Designing a minibinder against a helical face of acyl-CoA thioesterase

The site on this acyl-CoA thioesterase is a helix that mixes grease with charge. A binder has to cover an aromatic ring and a run of aliphatic side chains while accommodating the arginines beside them, which are costly to bury without a partner.

Target sequence: MNLWFRMIRVIIRALLGRKLDPLGLSVVHFRVWPHDLDVNMHMNNGRYLTLMDLGRLDLMIRTGMGRLLLRERWMPIAASAMIRFRKPLLPFQRFRLETRVLCWDEKWFFLEQKLVQGDRTVSVALLKGCMRVSGGHVPPSDIFEKVTGRAHPAPEMPETVQRWVEAEDAVKEQV

Starting binder, a 63-residue minibinder: YSEYEVYVDKLRRLLREFRSTGNPDDVVEAVVDFLENAKDYLSDDEYLSLVFEVIAKVVEFRN

The predicted pose of the binder on its target:
Amino acid sequence: MNLWFRMIRVIIRALLGRKLDPLGLSVVHFRVWPHDLDVNMHMNNGRYLTLMDLGRLDLMIRTGMGRLLLRERWMPIAASAMIRFRKPLLPFQRFRLETRVLCWDEKWFFLEQKLVQGDRTVSVALLKGCMRVSGGHVPPSDIFEKVTGRAHPAPEMPETVQRWVEAEDAVKEQV
Amino acid sequence: YSEYEVYVDKLRRLLREFRSTGNPDDVVEAVVDFLENAKDYLSDDEYLSLVFEVIAKVVEFRN
């Protein structure tokens, strides 16, 4: 099944699925197909990021955030990602992609995405994103309030995210 | 009747058949199989229109 039909499957399943709490866990199931492979017969590293886009799509649809983005014409931006590859994914292996919001600040959402087989985490990613509008961005607290109808305090930023933000700021200043 | 309109009618009937089931996974697989089967019979523009129609009707189906 090519990437186009994977995306369609994710969209249809999310539209028909149960609603998800905005801080809940999105789970999407995949299998490694031959066109996912690199020359070493492992899943191509770039394909991980493509599949991770689908996990965020499921989360946005099932939380109601996707409908809000379309209505308000907000543009979701993935500004930065870090991925750690722990174990290669081999042909025809099944795995699940877990996606959740960890925390936010005044501008950025921080998400965690894991590829998991059974009880073993195969890869972990952190993603930094925001919602853009003409002339700026939409604060995550406002987005969360619009989706839920209630104000929510941001979860405490984990130390891993804090250290990643510091490293990213150093890279940004080198240009 | 265009080929596109034939497929829209097929989609309508497909979703009607599944309305009494309680299993969304069966609906997902049926809809994906339907789209996969339609691809070779429609132009690229018609196929894209069918995909958007599927999304719209799935939203209606769930309501």

The target's hydrophobic strip comprises F5, I8, I11, I12, L15 and L16, flanked by R9 and R13. The binder meets it with its second and third helices. All structures and binding changes here are computed predictions, not experimental observations. Each design makes its swaps in the parent sequence, meaning the best binder so far, and is judged against it.

Design 1. Grafting E29Y onto the parent sequence is predicted to loosen its grip on the target. E29, on the binder's second helix, forms a salt bridge with target R9, and the tyrosine variant has no reliable placement. Trading a carboxylate for a bulky neutral ring plausibly leaves the arginine less well accommodated. The parent keeps E29.

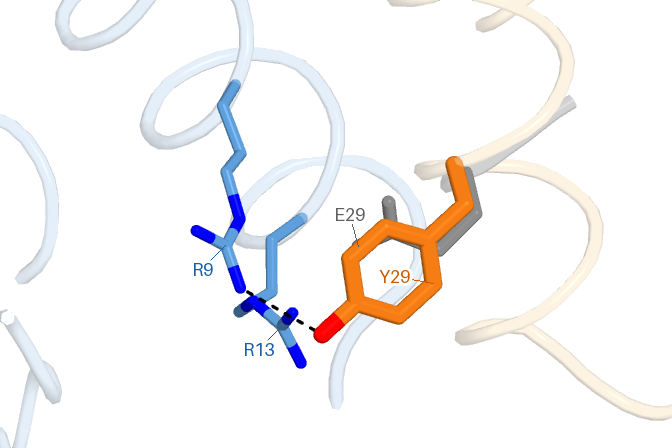
E29Y near target R9 and R13, with the old side chain in gray, the new one in orange and target residues in blue. Throughout, dashed lines are the polar contacts of just the one model drawn; a bond that most other predictions lack is treated as absent in the text.

Design 2. The V58W, R62Y variant is one to drop, with far worse predicted binding. In the parent, V58 on the third helix nestles against target I12, L15 and L16. Binder R62, in the terminal loop, hydrogen-bonds to the backbone of L15, though it sits near the like charges of target K19 and R67. The variant cannot be placed with confidence. Tryptophan may be too large and tyrosine may forfeit the hydrogen bond, but their effects are not separated.

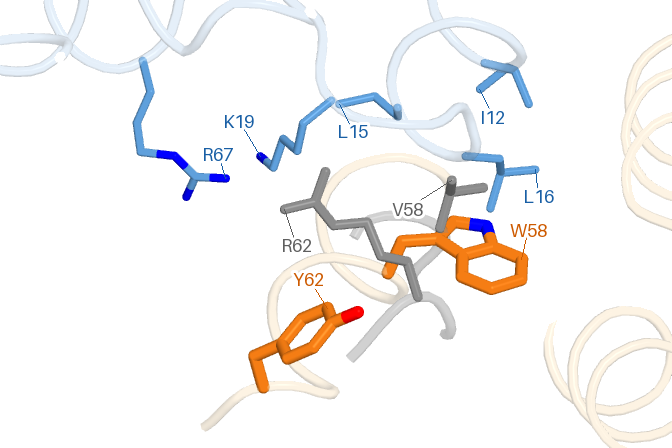
V58W and R62Y laid onto the earlier design's pose, with target I12, L15, L16, K19 and R67.

Design 3. The computed binding verdict for P24N with V32M is an improvement. Both lie on the second helix. P24 only grazes target L16, whereas asparagine rests against it and hydrogen-bonds to its backbone, which proline cannot do as a donor. V32 meets only target R9, while the longer, flexible methionine also reaches F5 and I8. Binder L35 largely gives up its contact with I8. Either swap could supply the gain, and both enter the parent sequence.

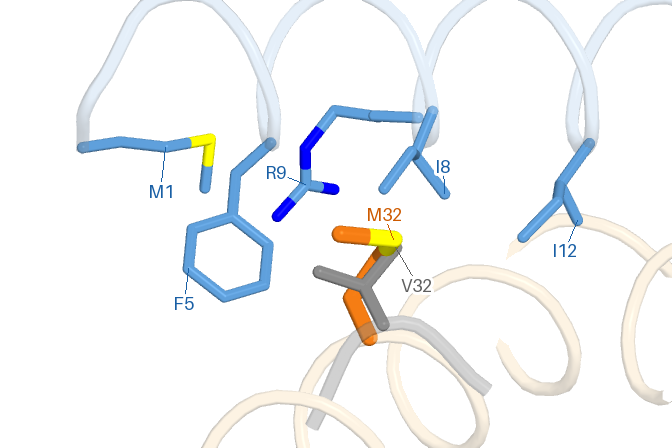
V32M with target M1, F5, I8, R9 and I12.

Design 4. Once L35W and I55L are introduced, the binder is expected to hold the target far more loosely. L35 on the second helix now just brushes target F5 and I8, and I55 on the third touches I11. No dependable pose emerges for the variant. A lightly engaged leucine need not have room around it for an indole, though the changed branching at 55 could also matter. Neither swap is kept.

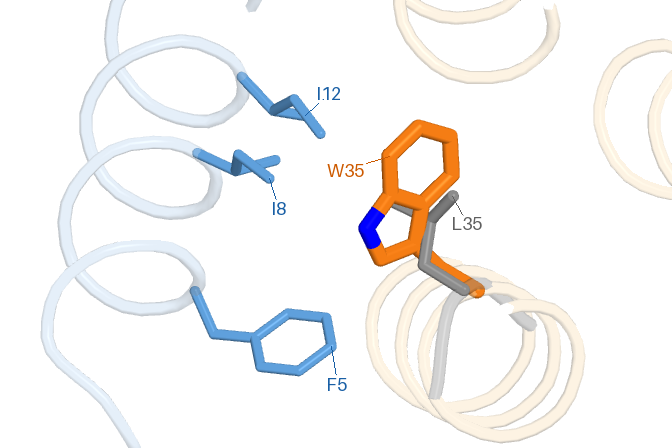
L35W laid onto the earlier design's pose, with target F5, I8 and I12.

Design 5. The thing to know about D25W with V28W is that the pair greatly weakens the modelled interaction. Both second-helix residues serve target R13, D25 through a salt bridge and V28 through nonpolar contact. The variant's placement is uncertain. The likely trouble is some mix of lost charge pairing and crowding by neighboring indoles, so the parent stands.

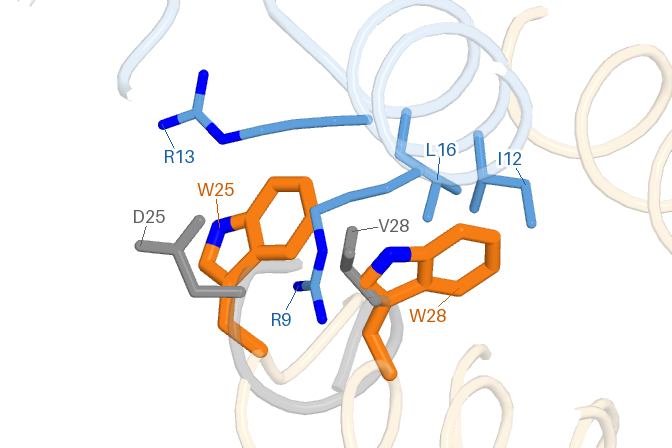
V28W and D25W laid onto the earlier design's pose, with target R9, I12, R13 and L16.

Design 6. For the V28I, V59I variant, the predicted effect is inconsequential. I28 retains valine's contact with target R13 and extends to L16. On the third helix, I59 lies against target L15 just as V59 does, and binder R62 now leans on L15 too. The added carbons seem to fit without earning anything, and the parent keeps both valines.

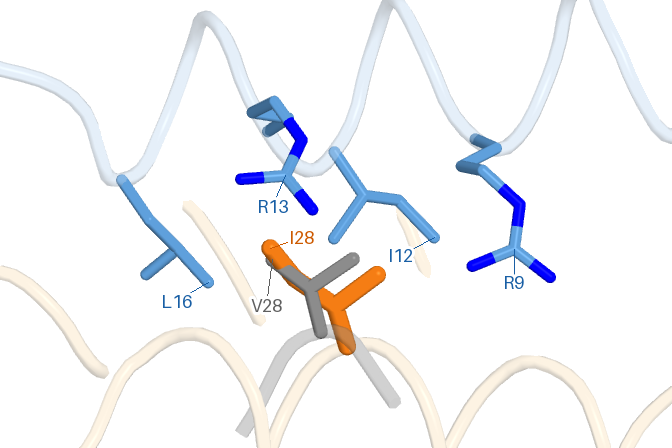
V28I with target R9, I12, R13 and L16.

Design 7. Grafting E29D and L35W onto the parent sequence sharply loosens its predicted grip. The swaps shorten the acid paired with target R9 and enlarge the residue skimming F5 and I8. The resulting pose is too uncertain to interpret. L35W is shared with the similarly poor design 4, which casts suspicion on it without isolating it. Both swaps are set aside.

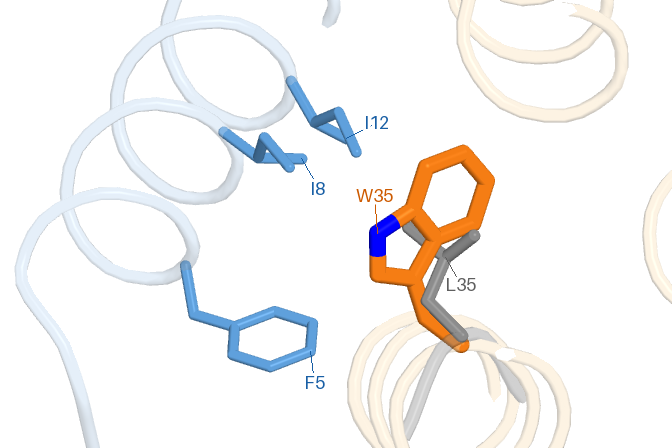
L35W laid onto the earlier design's pose, with target F5, I8 and I12.

Design 8. The Y47F variant is a keeper, predicted to bind the target better. This third-helix ring lies against target F5 before and after, so the contacts alone do not explain the gain. The swap removes only a hydroxyl, suggesting that a wholly nonpolar ring suits this spot, perhaps because no polar group has to shed water. F47 joins N24 and M32 in the parent sequence.

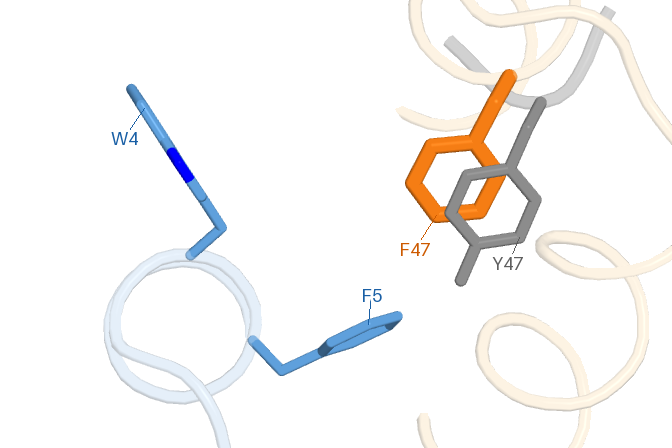
Y47F with target W4 and F5.

Design 9. With E36H in the binder, the computed binding verdict is steady. Glutamate and histidine at this second-helix position both rest against target F5. The acid's charge appears dispensable, and an imidazole offers no evident advantage beside the target's ring. E36 stays.

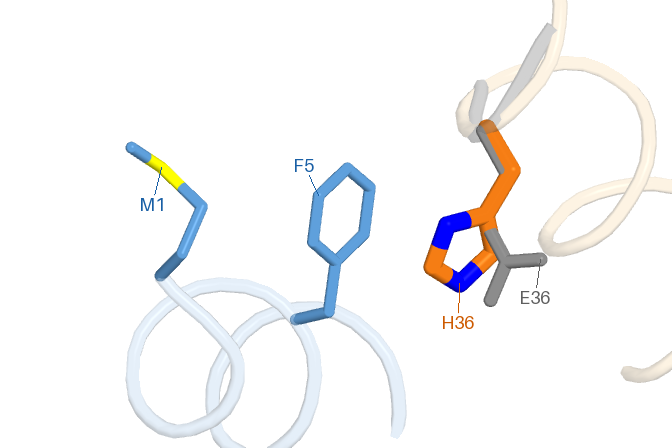
E36H with target M1 and F5.

Design 10. Once V27I is introduced, the binder is expected to bind about as before. Either side chain reaches from the second helix to target L16, while binder V58 loses touch with I12 in the variant. A slightly larger branched residue seems tolerable here but brings no net benefit, so V27 remains.

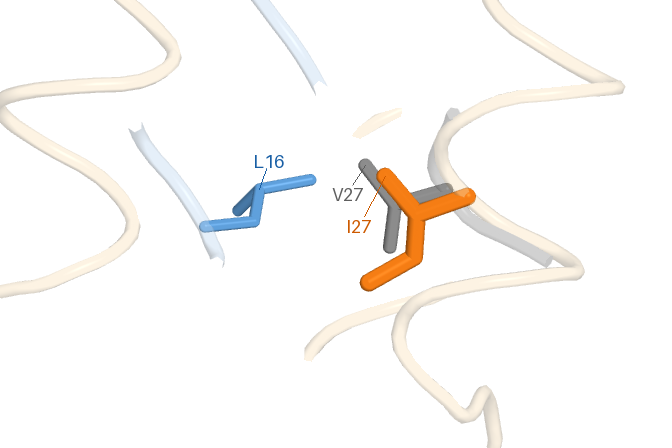
V27I with target L16.

Design 11. Taken together, E29D and V54M weaken the predicted interaction. D29 preserves the salt bridge to target R9, and M54 on the third helix touches I12 as valine does. Elsewhere, binder V28 gains contact with R9 and V58 loses I12. Methionine may disturb the fit around I12, or the shorter acid may pair less comfortably, but the contacts do not settle it. The bridge's survival does point further toward L35W as the reason design 7 lacks a clear pose. The parent is unchanged.

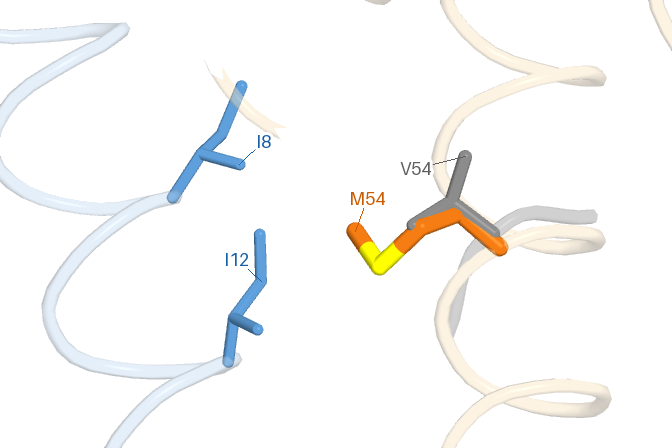
V54M with target I8 and I12.

Design 12. The V58F, F61I variant proves inconsequential for modelled binding. On the third helix, F58 covers the same target I12, L15 and L16 as valine, while I61 fails to sustain the contact that F61 makes with L16. Binder R62 gains a hydrogen bond to the backbone of target A14, and binder N63 gains one to target R67. Gains and losses may cancel. Position 58 can evidently take a phenyl ring in this setting, so design 2 implies no general ban on aromatics there. Neither swap is retained.

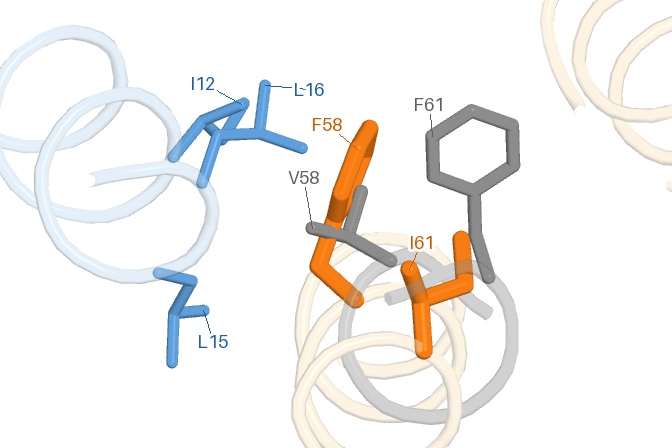
V58F and F61I with target I12, L15 and L16.

Design 13. Grafting N24L and L35K onto the parent sequence is predicted to loosen its grip greatly. The binder adopts a different pose. N24's backbone hydrogen bond to target L16 is gone, and L24 instead sits against R9, I12 and R13. K35 meets target W4 rather than skirting F5 and I8. Removing a polar anchor and putting a charge beside the hydrophobic strip could each unsettle the original arrangement. The parent keeps N24 and L35.

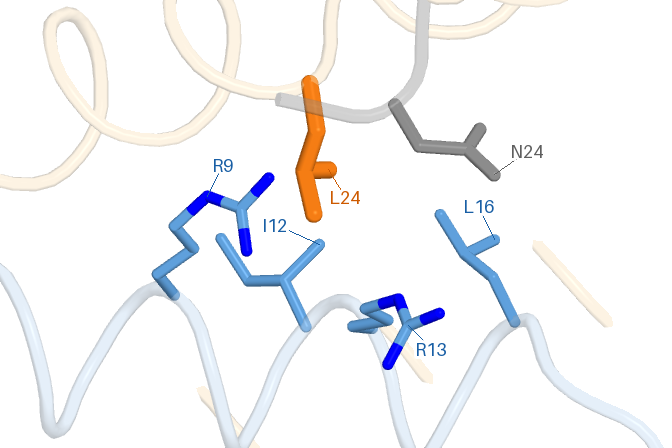
N24L, with the old binder laid onto the new pose and target R9, I12, R13 and L16 drawn.

Design 14. The I55F, V59T variant is one to keep, with better predicted binding. Where I55 reaches only target I11, phenylalanine spreads across I8, I11, I12 and L15. The more polar T59 retains just a glancing touch on L15, which V59 rests against. The ring's broad coverage of the hydrophobic strip is the likelier source of the gain, although neither swap is tested alone. Both pass into the parent sequence.

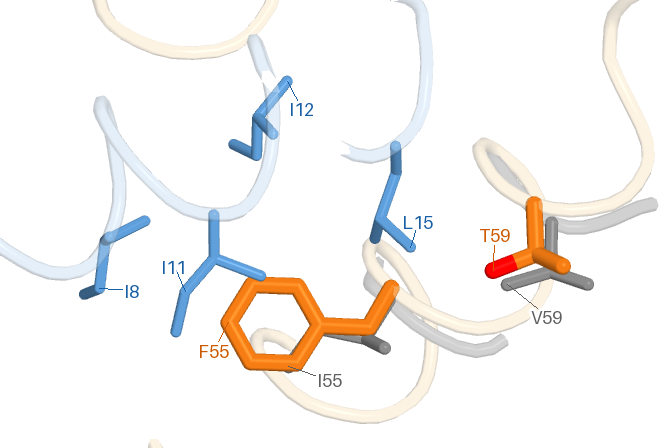
I55F and V59T with target I8, I11, I12 and L15.

Design 15. For E36R in the binder, the computed verdict is essentially no change. Arginine maintains the contact with target F5 while bringing a like charge near R9. With glutamate, histidine and arginine all faring similarly, this position seems to offer F5 some surface and care little about charge. E36 is retained.

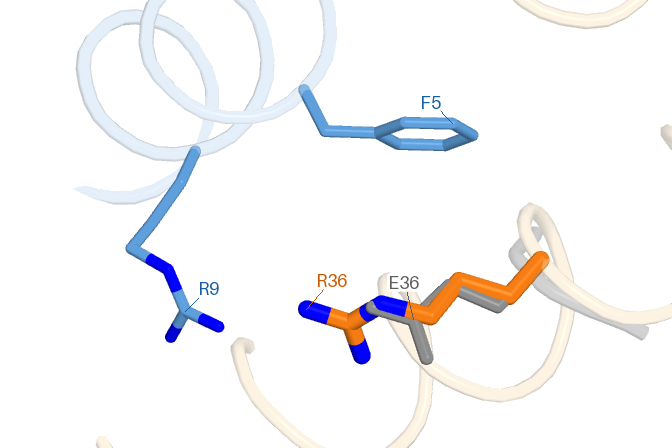
E36R with target F5 and R9.

Design 16. Once N24G and D25E are introduced, the binder is expected to bind more loosely. Glycine loses the hydrogen bond to the backbone of target L16 and hardly contacts that residue, while E25 preserves the salt bridge to R13. Binder R62 picks up contact with L16 and a hydrogen bond to the backbone of target G17, without rescuing the result. Losing asparagine is the more plausible cause, consistent with designs 3 and 13, though the longer acid may contribute. Neither swap is kept.

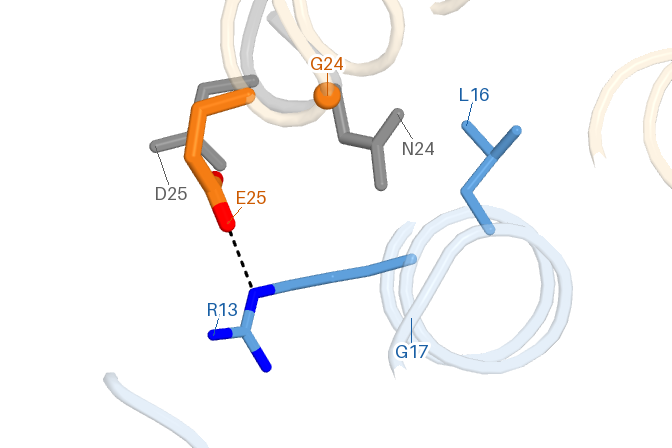
N24G and D25E with target R13, L16 and G17.

The best binder overall is design 14, which carries P24N, V32M, Y47F, I55F and V59T. It is predicted to bind far better than the starting sequence, with a confidently modelled interface.

Final binder sequence: YSEYEVYVDKLRRLLREFRSTGNNDDVVEAVMDFLENAKDYLSDDEFLSLVFEVFAKVTEFRN

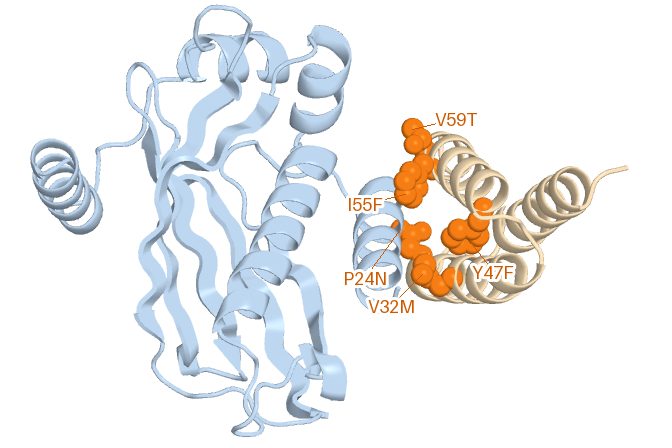
The whole final complex, with the target in pale blue, the binder in pale orange and side chains that differ from the start as orange spheres.

For this target, the predictions favor broad nonpolar coverage of the helix, with polar anchors at its edge. On the binder, that means a flexible methionine at 32 over target F5, I8 and R9, a hydroxyl-free ring at 47 against F5, and phenylalanine at 55 across I8, I11, I12 and L15. Of these, only F47 is established by a single swap. Binder valines complete the surface, with V51 at I8, V54 at I12, V28 at R13, V58 across I12, L15 and L16, and V27 joining F61 at L16. Binder E36 and K39 also border F5, and position 36 accepts varied polar side chains.

The favored anchors are binder N24, bonded to the backbone of target L16, and an acid at 25 facing R13. Glutamate is also the safest choice at 29, although its bridge to R9 is not among the final model's contacts. The predictions discourage tyrosine at 29 and, on the evidence of paired swaps, replacing N24, methionine at 54, lysine at 35, and tryptophan at 25, 28, 35 or 58. Merely enlarging valine to isoleucine brings no computed gain. Added bulk looks most useful where it reaches more of the hydrophobic strip and leaves the polar anchors intact.